# Tuning a minibinder against a bacterial putative transcriptional regulator

The binder covers a patch of helices, strands and loops on its target, a putative transcriptional regulator from bacteria. Lysines and arginines mingle here with nonpolar side chains and a tyrosine.

Target sequence: MADRFLSVKQVLDSVCLSKTELYDRIRAGTFPRSVPLGPRKVVFLQSQIDAWMQAQVEAAASGLSARSEKARRAVAARRDRKEVPRRQI

Starting binder, 82 residues: SPEAARKRRRRETQEQMIMAFQTWVQEEAAKALSARRKRKLENLDDELDGVMAAVRAGPEESLFDVIYAKLRKYDRIMDEPQ

This is the structural model for those sequences.
């Protein structure tokens, strides 16, 4: 499969993260490792970024299914319209 | 040993963060239209060389806070008027 290098900027644009959010994930070990091209130069492999994004989509689908089941049980007792609709956390 | 493995992973993670940040800083320095901004970004890149040397020296203390302080310094440089 053809692959390509992505710059840090191209990665941030592709994954829709701030620099800080990217660094938090790198610190946590939950982001693809970069490829060093020089002592101060790194790039990322597109295939690894794509796989990471697919994993986020799959995790969100699994979390939404579990959250929907939990919410279905809870919503029977209360209204959901006052809750903040933040799905991550 | 588990402790040695943990310290090695920490060092490697810090190195990865610094190299990615230097890549970003060098790209922004090359694009900077103001000589003052370019000089500040080049100075930041030099500071990051120092942070990398400190990481590679293998300190007992984590240097994540130092790395994040440099990210905030970058934000201040880019927030300054031209």

All structures and binding outcomes here are computed rather than measured. Each variant mutates the best binder so far, called the reference, and is compared with it.

## Q16H

Problem: Gln16, in the binder's first helix, rests against target Ile26 and Arg33. What does histidine do here?

Solution: The predicted effect is neutral, and the reference stays. His16 keeps both contacts and adds hydrogen bonds to target Ser34, apparently too little to matter.

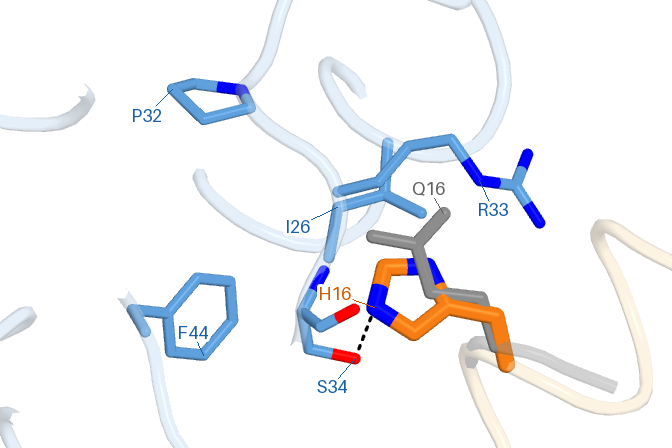
Q16H, with the old side chain gray, the new one orange, and target residues including Ile26, Arg33 and Ser34 blue. The close-ups each come from a single predicted structure, whose polar contacts are dashed; the text counts only contacts that most of the models share.

## D45Q

Problem: Asp45, in the binder's second helix, forms a salt bridge with target Arg40. How does uncharged glutamine compare?

Solution: The predicted loss is large, so Asp45 stays. The model finds no reliable placement for the binder, suggesting that negative charge matters here.

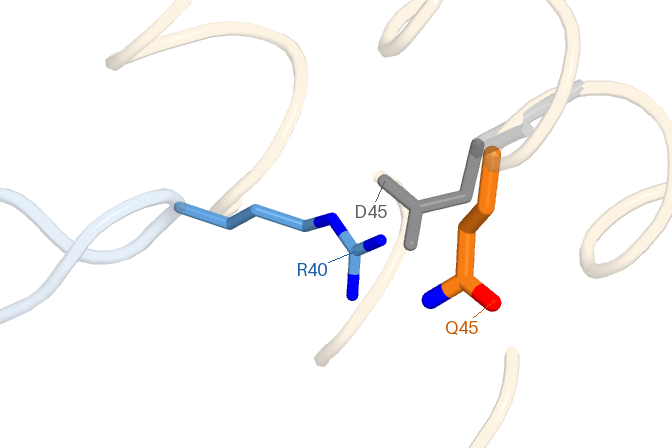
D45Q, overlaid on the reference pose, beside target Arg40.

## D45K

Problem: What if binder Asp45, the partner of target Arg40, becomes lysine?

Solution: This variant is far less likely to bind, by the model, and is dropped. Its position is uncertain, plausibly because lysine repels the arginine.

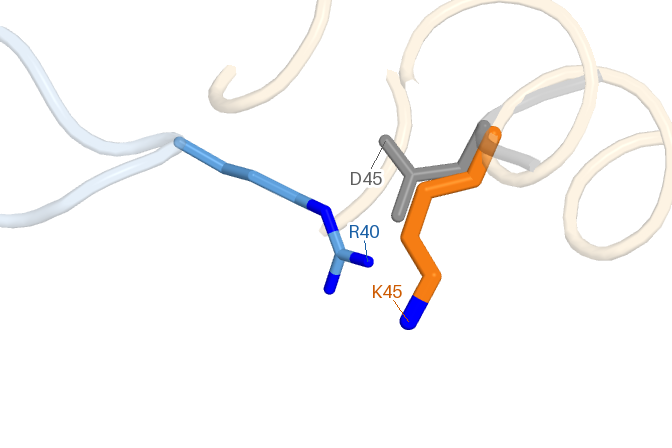
D45K, overlaid on the reference pose, near target Arg40.

## M19Q

Problem: Met19, in the binder's first helix, touches target Val42. What follows from glutamine, similarly sized but polar?

Solution: The mutation is expected to hurt badly and is discarded. No dependable complex emerges, perhaps because an amide makes a poor neighbor for nonpolar valine.

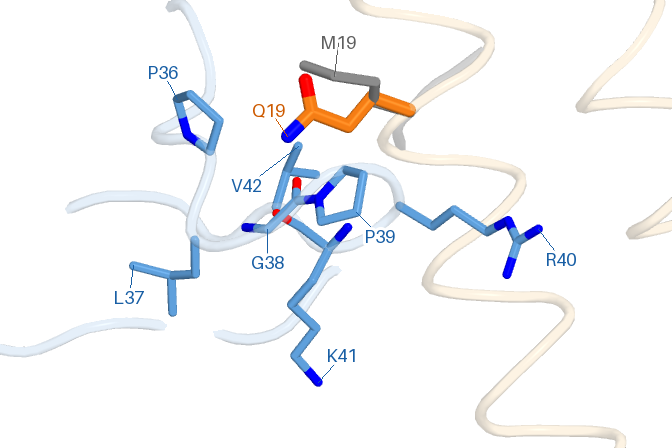
M19Q, overlaid on the reference pose, along target Pro36 to Val42.

## M19Y

Problem: How does aromatic tyrosine fare in place of binder Met19, against target Val42?

Solution: The predicted effect is negative, and Met19 remains. The binding geometry is again unresolved; a rigid, hydroxyl-tipped ring may fit less easily than methionine.

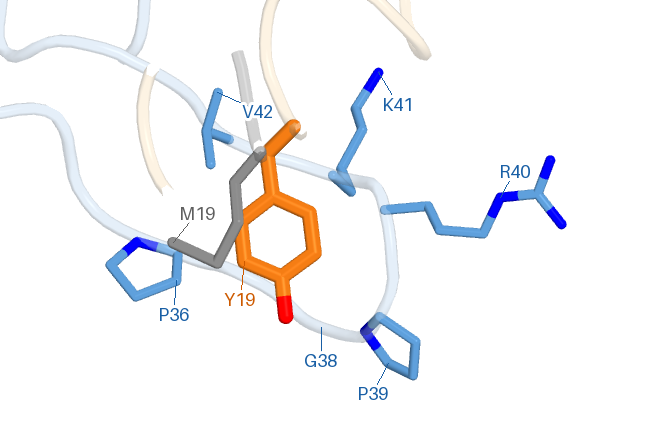
M19Y near target Arg40, Lys41 and Val42.

## Q16E

Problem: Binder Gln16 lies against target Ile26 and Arg33. What happens with glutamate, its acidic counterpart?

Solution: This is a predicted gain, and the variant becomes the reference. Glu16 forms a salt bridge with target Arg33 and hydrogen bonds with Ser34. Since histidine also reaches Ser34 without benefit, charge pairing is the likelier cause.

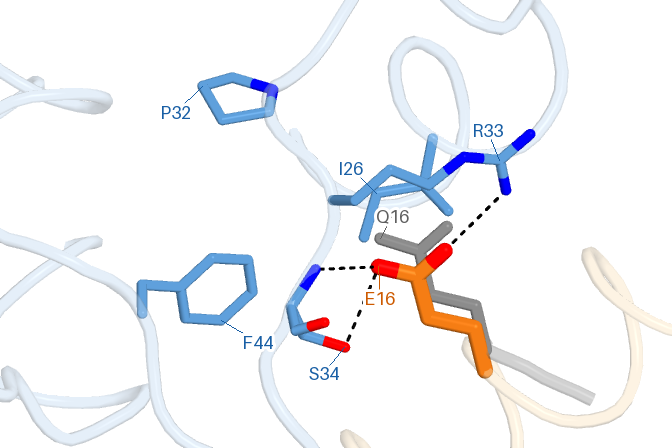
Q16E beside target Ile26, Arg33 and Ser34.

## W24M

Problem: Trp24, in the binder's first helix, contacts target Val8, Lys9, Leu12 and Lys19. What does the slimmer methionine do?

Solution: The predicted effect is strongly positive, and W24M joins the reference. Met24 touches only target Val8 and Lys19. The contacts alone do not explain this, though a smaller side chain may let the helix settle more comfortably.

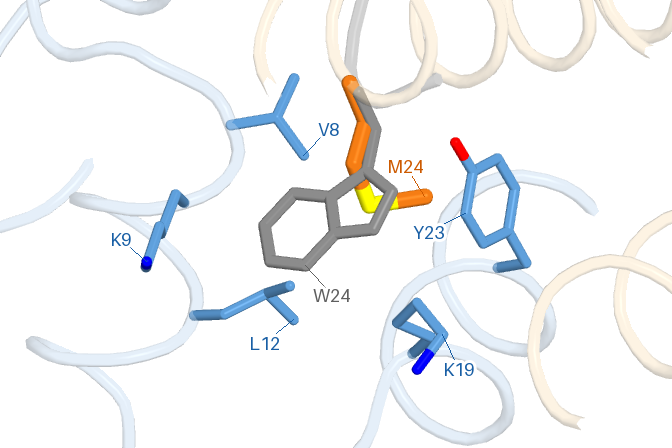
W24M among target Val8, Lys9, Leu12, Lys19 and Tyr23.

## F21L

Problem: Phe21, in the binder's first helix, hydrogen bonds through its backbone to target Tyr23. Does changing it to leucine matter?

Solution: The mutation is predicted to be helpful and is carried forward. The bond persists, while target Tyr23 gains a hydrogen bond with binder Met17's backbone and contact with binder Ile67. Binder Leu71 also reaches target Lys19. Removing the ring may allow a closer fit.

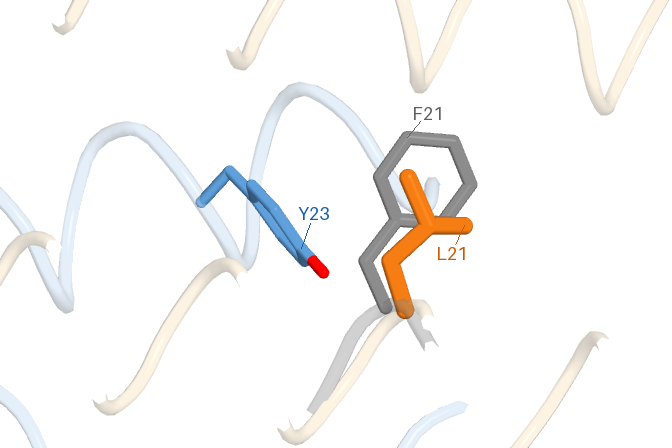
F21L next to target Tyr23.

## Y68Q

Problem: Tyr68, in the binder's third helix, leans on target Tyr23 and hydrogen bonds to Asp24's side chain and both residues' backbones. How does glutamine compare?

Solution: The variant is less likely to bind, by the model, so Tyr68 stays. Gln68 hydrogen bonds to target Asp24 and Arg27, but target Tyr23 loses contact with binder positions 20, 67 and 68. The ring probably supports that cluster.

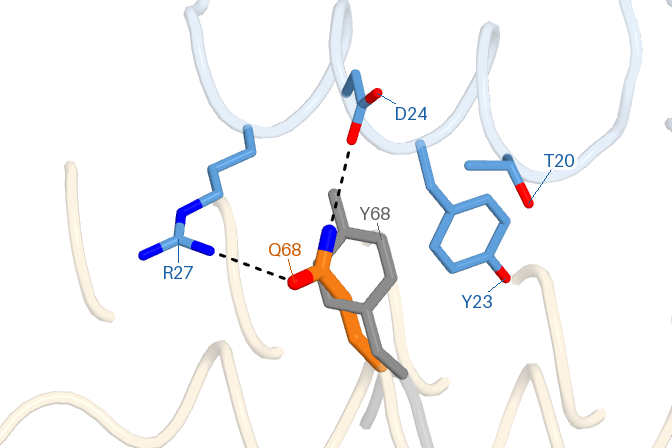
Y68Q with target Thr20, Tyr23, Asp24 and Arg27.

## D45G

Problem: Binder Asp45 still pairs with target Arg40. What if glycine takes its place?

Solution: The mutation is predicted to be very harmful and is rejected. No trustworthy arrangement is found. Glycine removes the charge and may also loosen the helix.

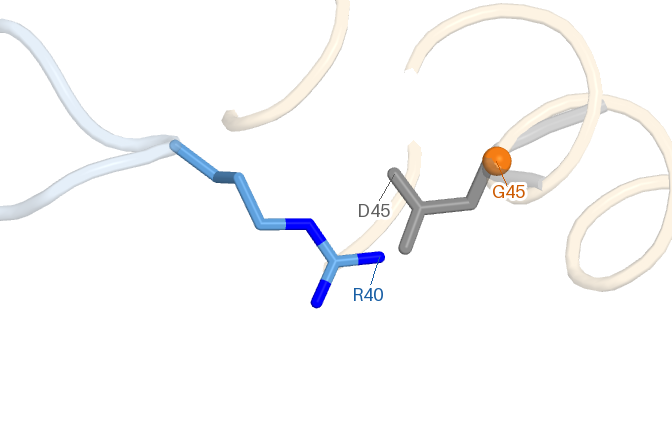
D45G, overlaid on the reference pose, with target Arg40.

## D45E

Problem: What about lengthening binder Asp45 to glutamate, opposite target Arg40?

Solution: This is predicted to be harmless, and the reference is unchanged. Glu45 makes no lasting target contact. As the only tolerated replacement is also acidic, nearby negative charge may matter more than a fixed salt bridge.

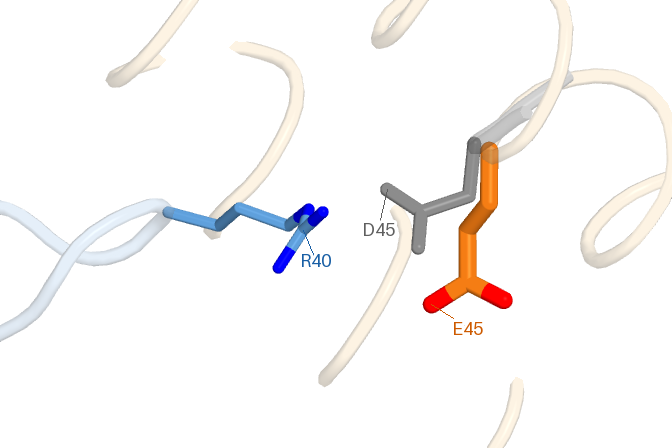
D45E near target Arg40.

## M19I

Problem: Binder Met19 sits against target Val42. How does branched isoleucine do?

Solution: Predicted binding is about the same, so Met19 is kept. Ile19 touches target Arg40, Lys41 and Val42. Taken with glutamine and tyrosine, this suggests a preference for medium-sized nonpolar side chains.

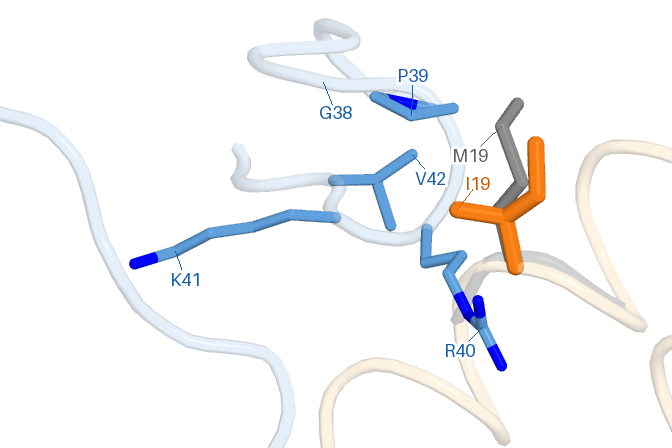
M19I along target Gly38 to Val42.

## E12D

Problem: Glu12, in the binder's first helix, grazes target Arg33. What does shortening it to aspartate do?

Solution: The mutation is expected neither to help nor to hurt, and is not adopted. Asp12 is just as marginal a contact and has the same charge, which probably explains the tie.

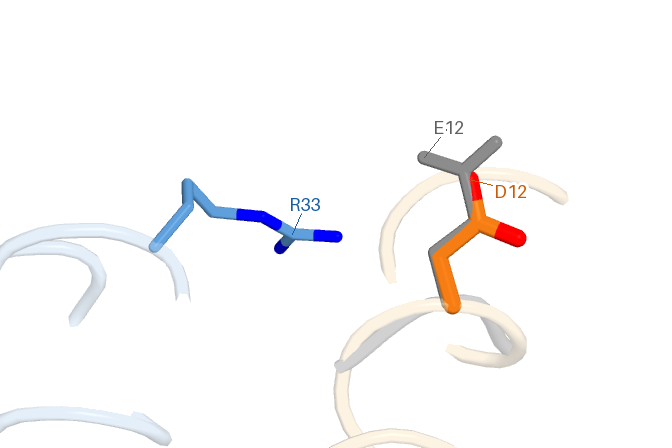
E12D near target Arg33.

## L71F

Problem: Leu71, in the binder's third helix, nestles against target Lys19 and Tyr23. What comes of the larger phenylalanine?

Solution: A large predicted loss follows, and Leu71 stays. Phe71 touches only target Tyr23, which loses its hydrogen bonds to the backbones of binder Met17 and Leu21. Binder Glu28's salt bridge with target Lys9 also disappears. The added bulk may push the first helix out of position.

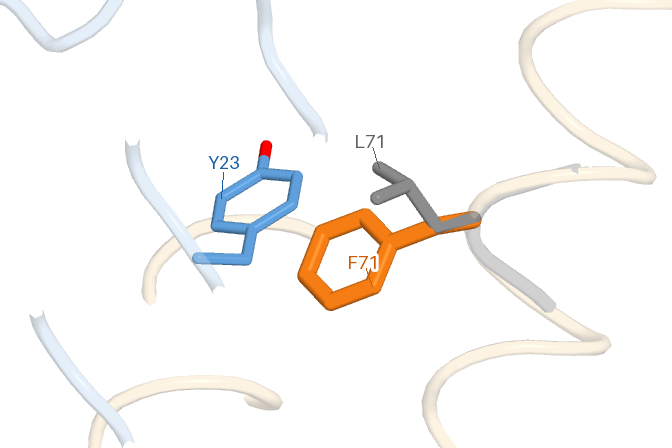
L71F beside target Tyr23, with the reference binder overlaid on the new pose.

## E16G

Problem: Binder Glu16 pairs with target Arg33 and hydrogen bonds to Ser34. What happens with glycine?

Solution: The model shows neither gain nor loss, and Glu16 is retained. Gly16 has no stable target contact, but binder Glu12 now forms a salt bridge with target Arg33, possibly compensating.

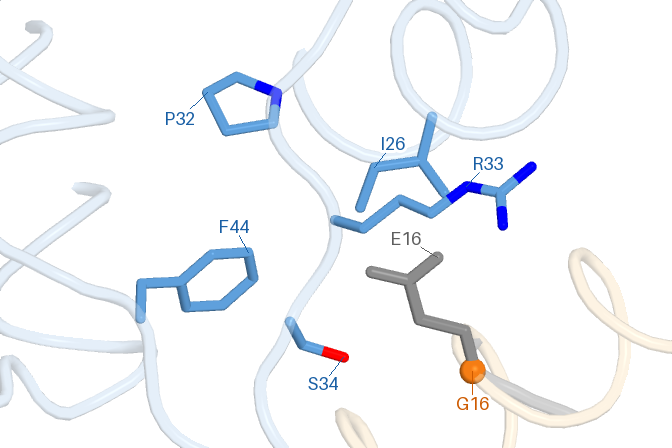
E16G near target Ile26, Arg33 and Ser34.

## M24I

Problem: Binder Met24 contacts target Val8 and Lys19. How does isoleucine compare?

Solution: The swap is predicted to be harmless, leaving the reference as it is. Ile24 touches only target Val8, so a moderate nonpolar side chain there may suffice.

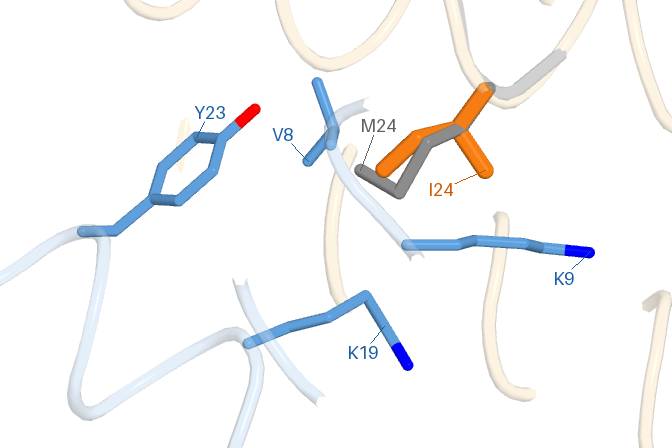
M24I among target Val8, Lys9, Lys19 and Tyr23.

## A20M

Problem: Ala20, in the binder's first helix, touches target Tyr23. What does the longer methionine do?

Solution: The predicted effect is neutral, and Ala20 stays. Met20 reaches target Val8, Leu22, Tyr23, Ile26, Val42 and Phe44. The contacts do not explain why this wider reach brings no benefit.

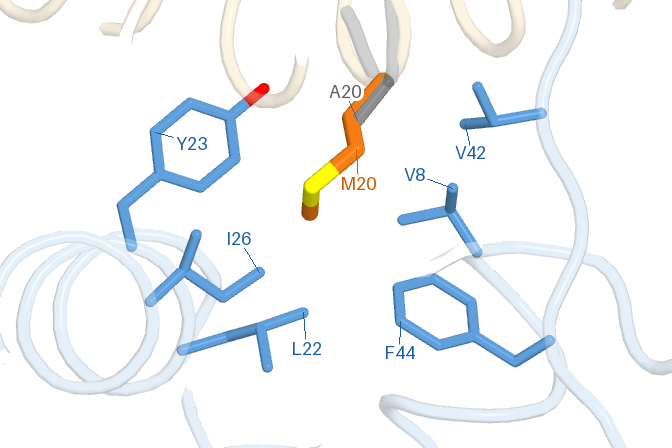
A20M among target Val8, Leu22, Tyr23, Ile26, Val42 and Phe44.

## Q16E/F21L/W24M

The best design overall carries Q16E/F21L/W24M. By the model, it is far more likely to bind than the start, and its interface is predicted with confidence.

Final sequence: SPEAARKRRRRETQEEMIMALQTMVQEEAAKALSARRKRKLENLDDELDGVMAAVRAGPEESLFDVIYAKLRKYDRIMDEPQ

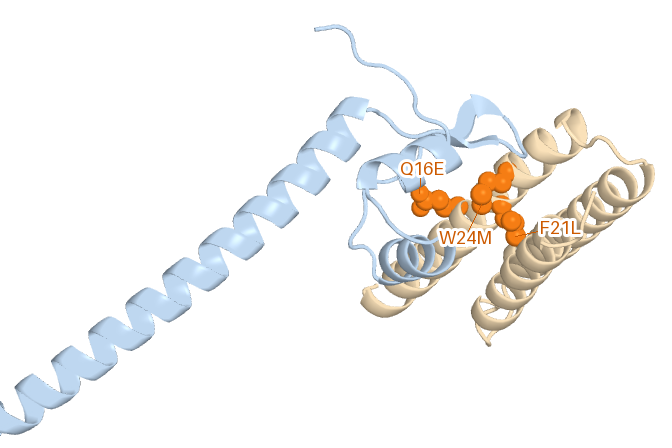
The final complex, with the target pale blue, the binder pale orange and the Q16E/F21L/W24M side chains as orange spheres.

## What this target wants

The predictions favor acidic side chains facing the target's basic ones. Binder Asp45 and Asp49 meet target Arg40, and position 45 accepts glutamate too. Target Arg33 appears to prefer an acidic partner, from binder position 16 or 12. Binder Glu28 and Asp75, neither varied here, pair with target Lys9 and Lys19, respectively.

They also favor medium-sized nonpolar side chains on the binder: methionine or isoleucine at 19, against target Val42, and at 24, against target Val8. Around target Tyr23, the preferred binder residues are Leu21, Leu71 and Tyr68, whose side chain offers both packing and hydrogen bonding.

By these predictions, a binder should avoid losing the negative charge at 45, placing glutamine at 19 or 68, or carrying bulky aromatic rings at 19, 21, 24 or 71.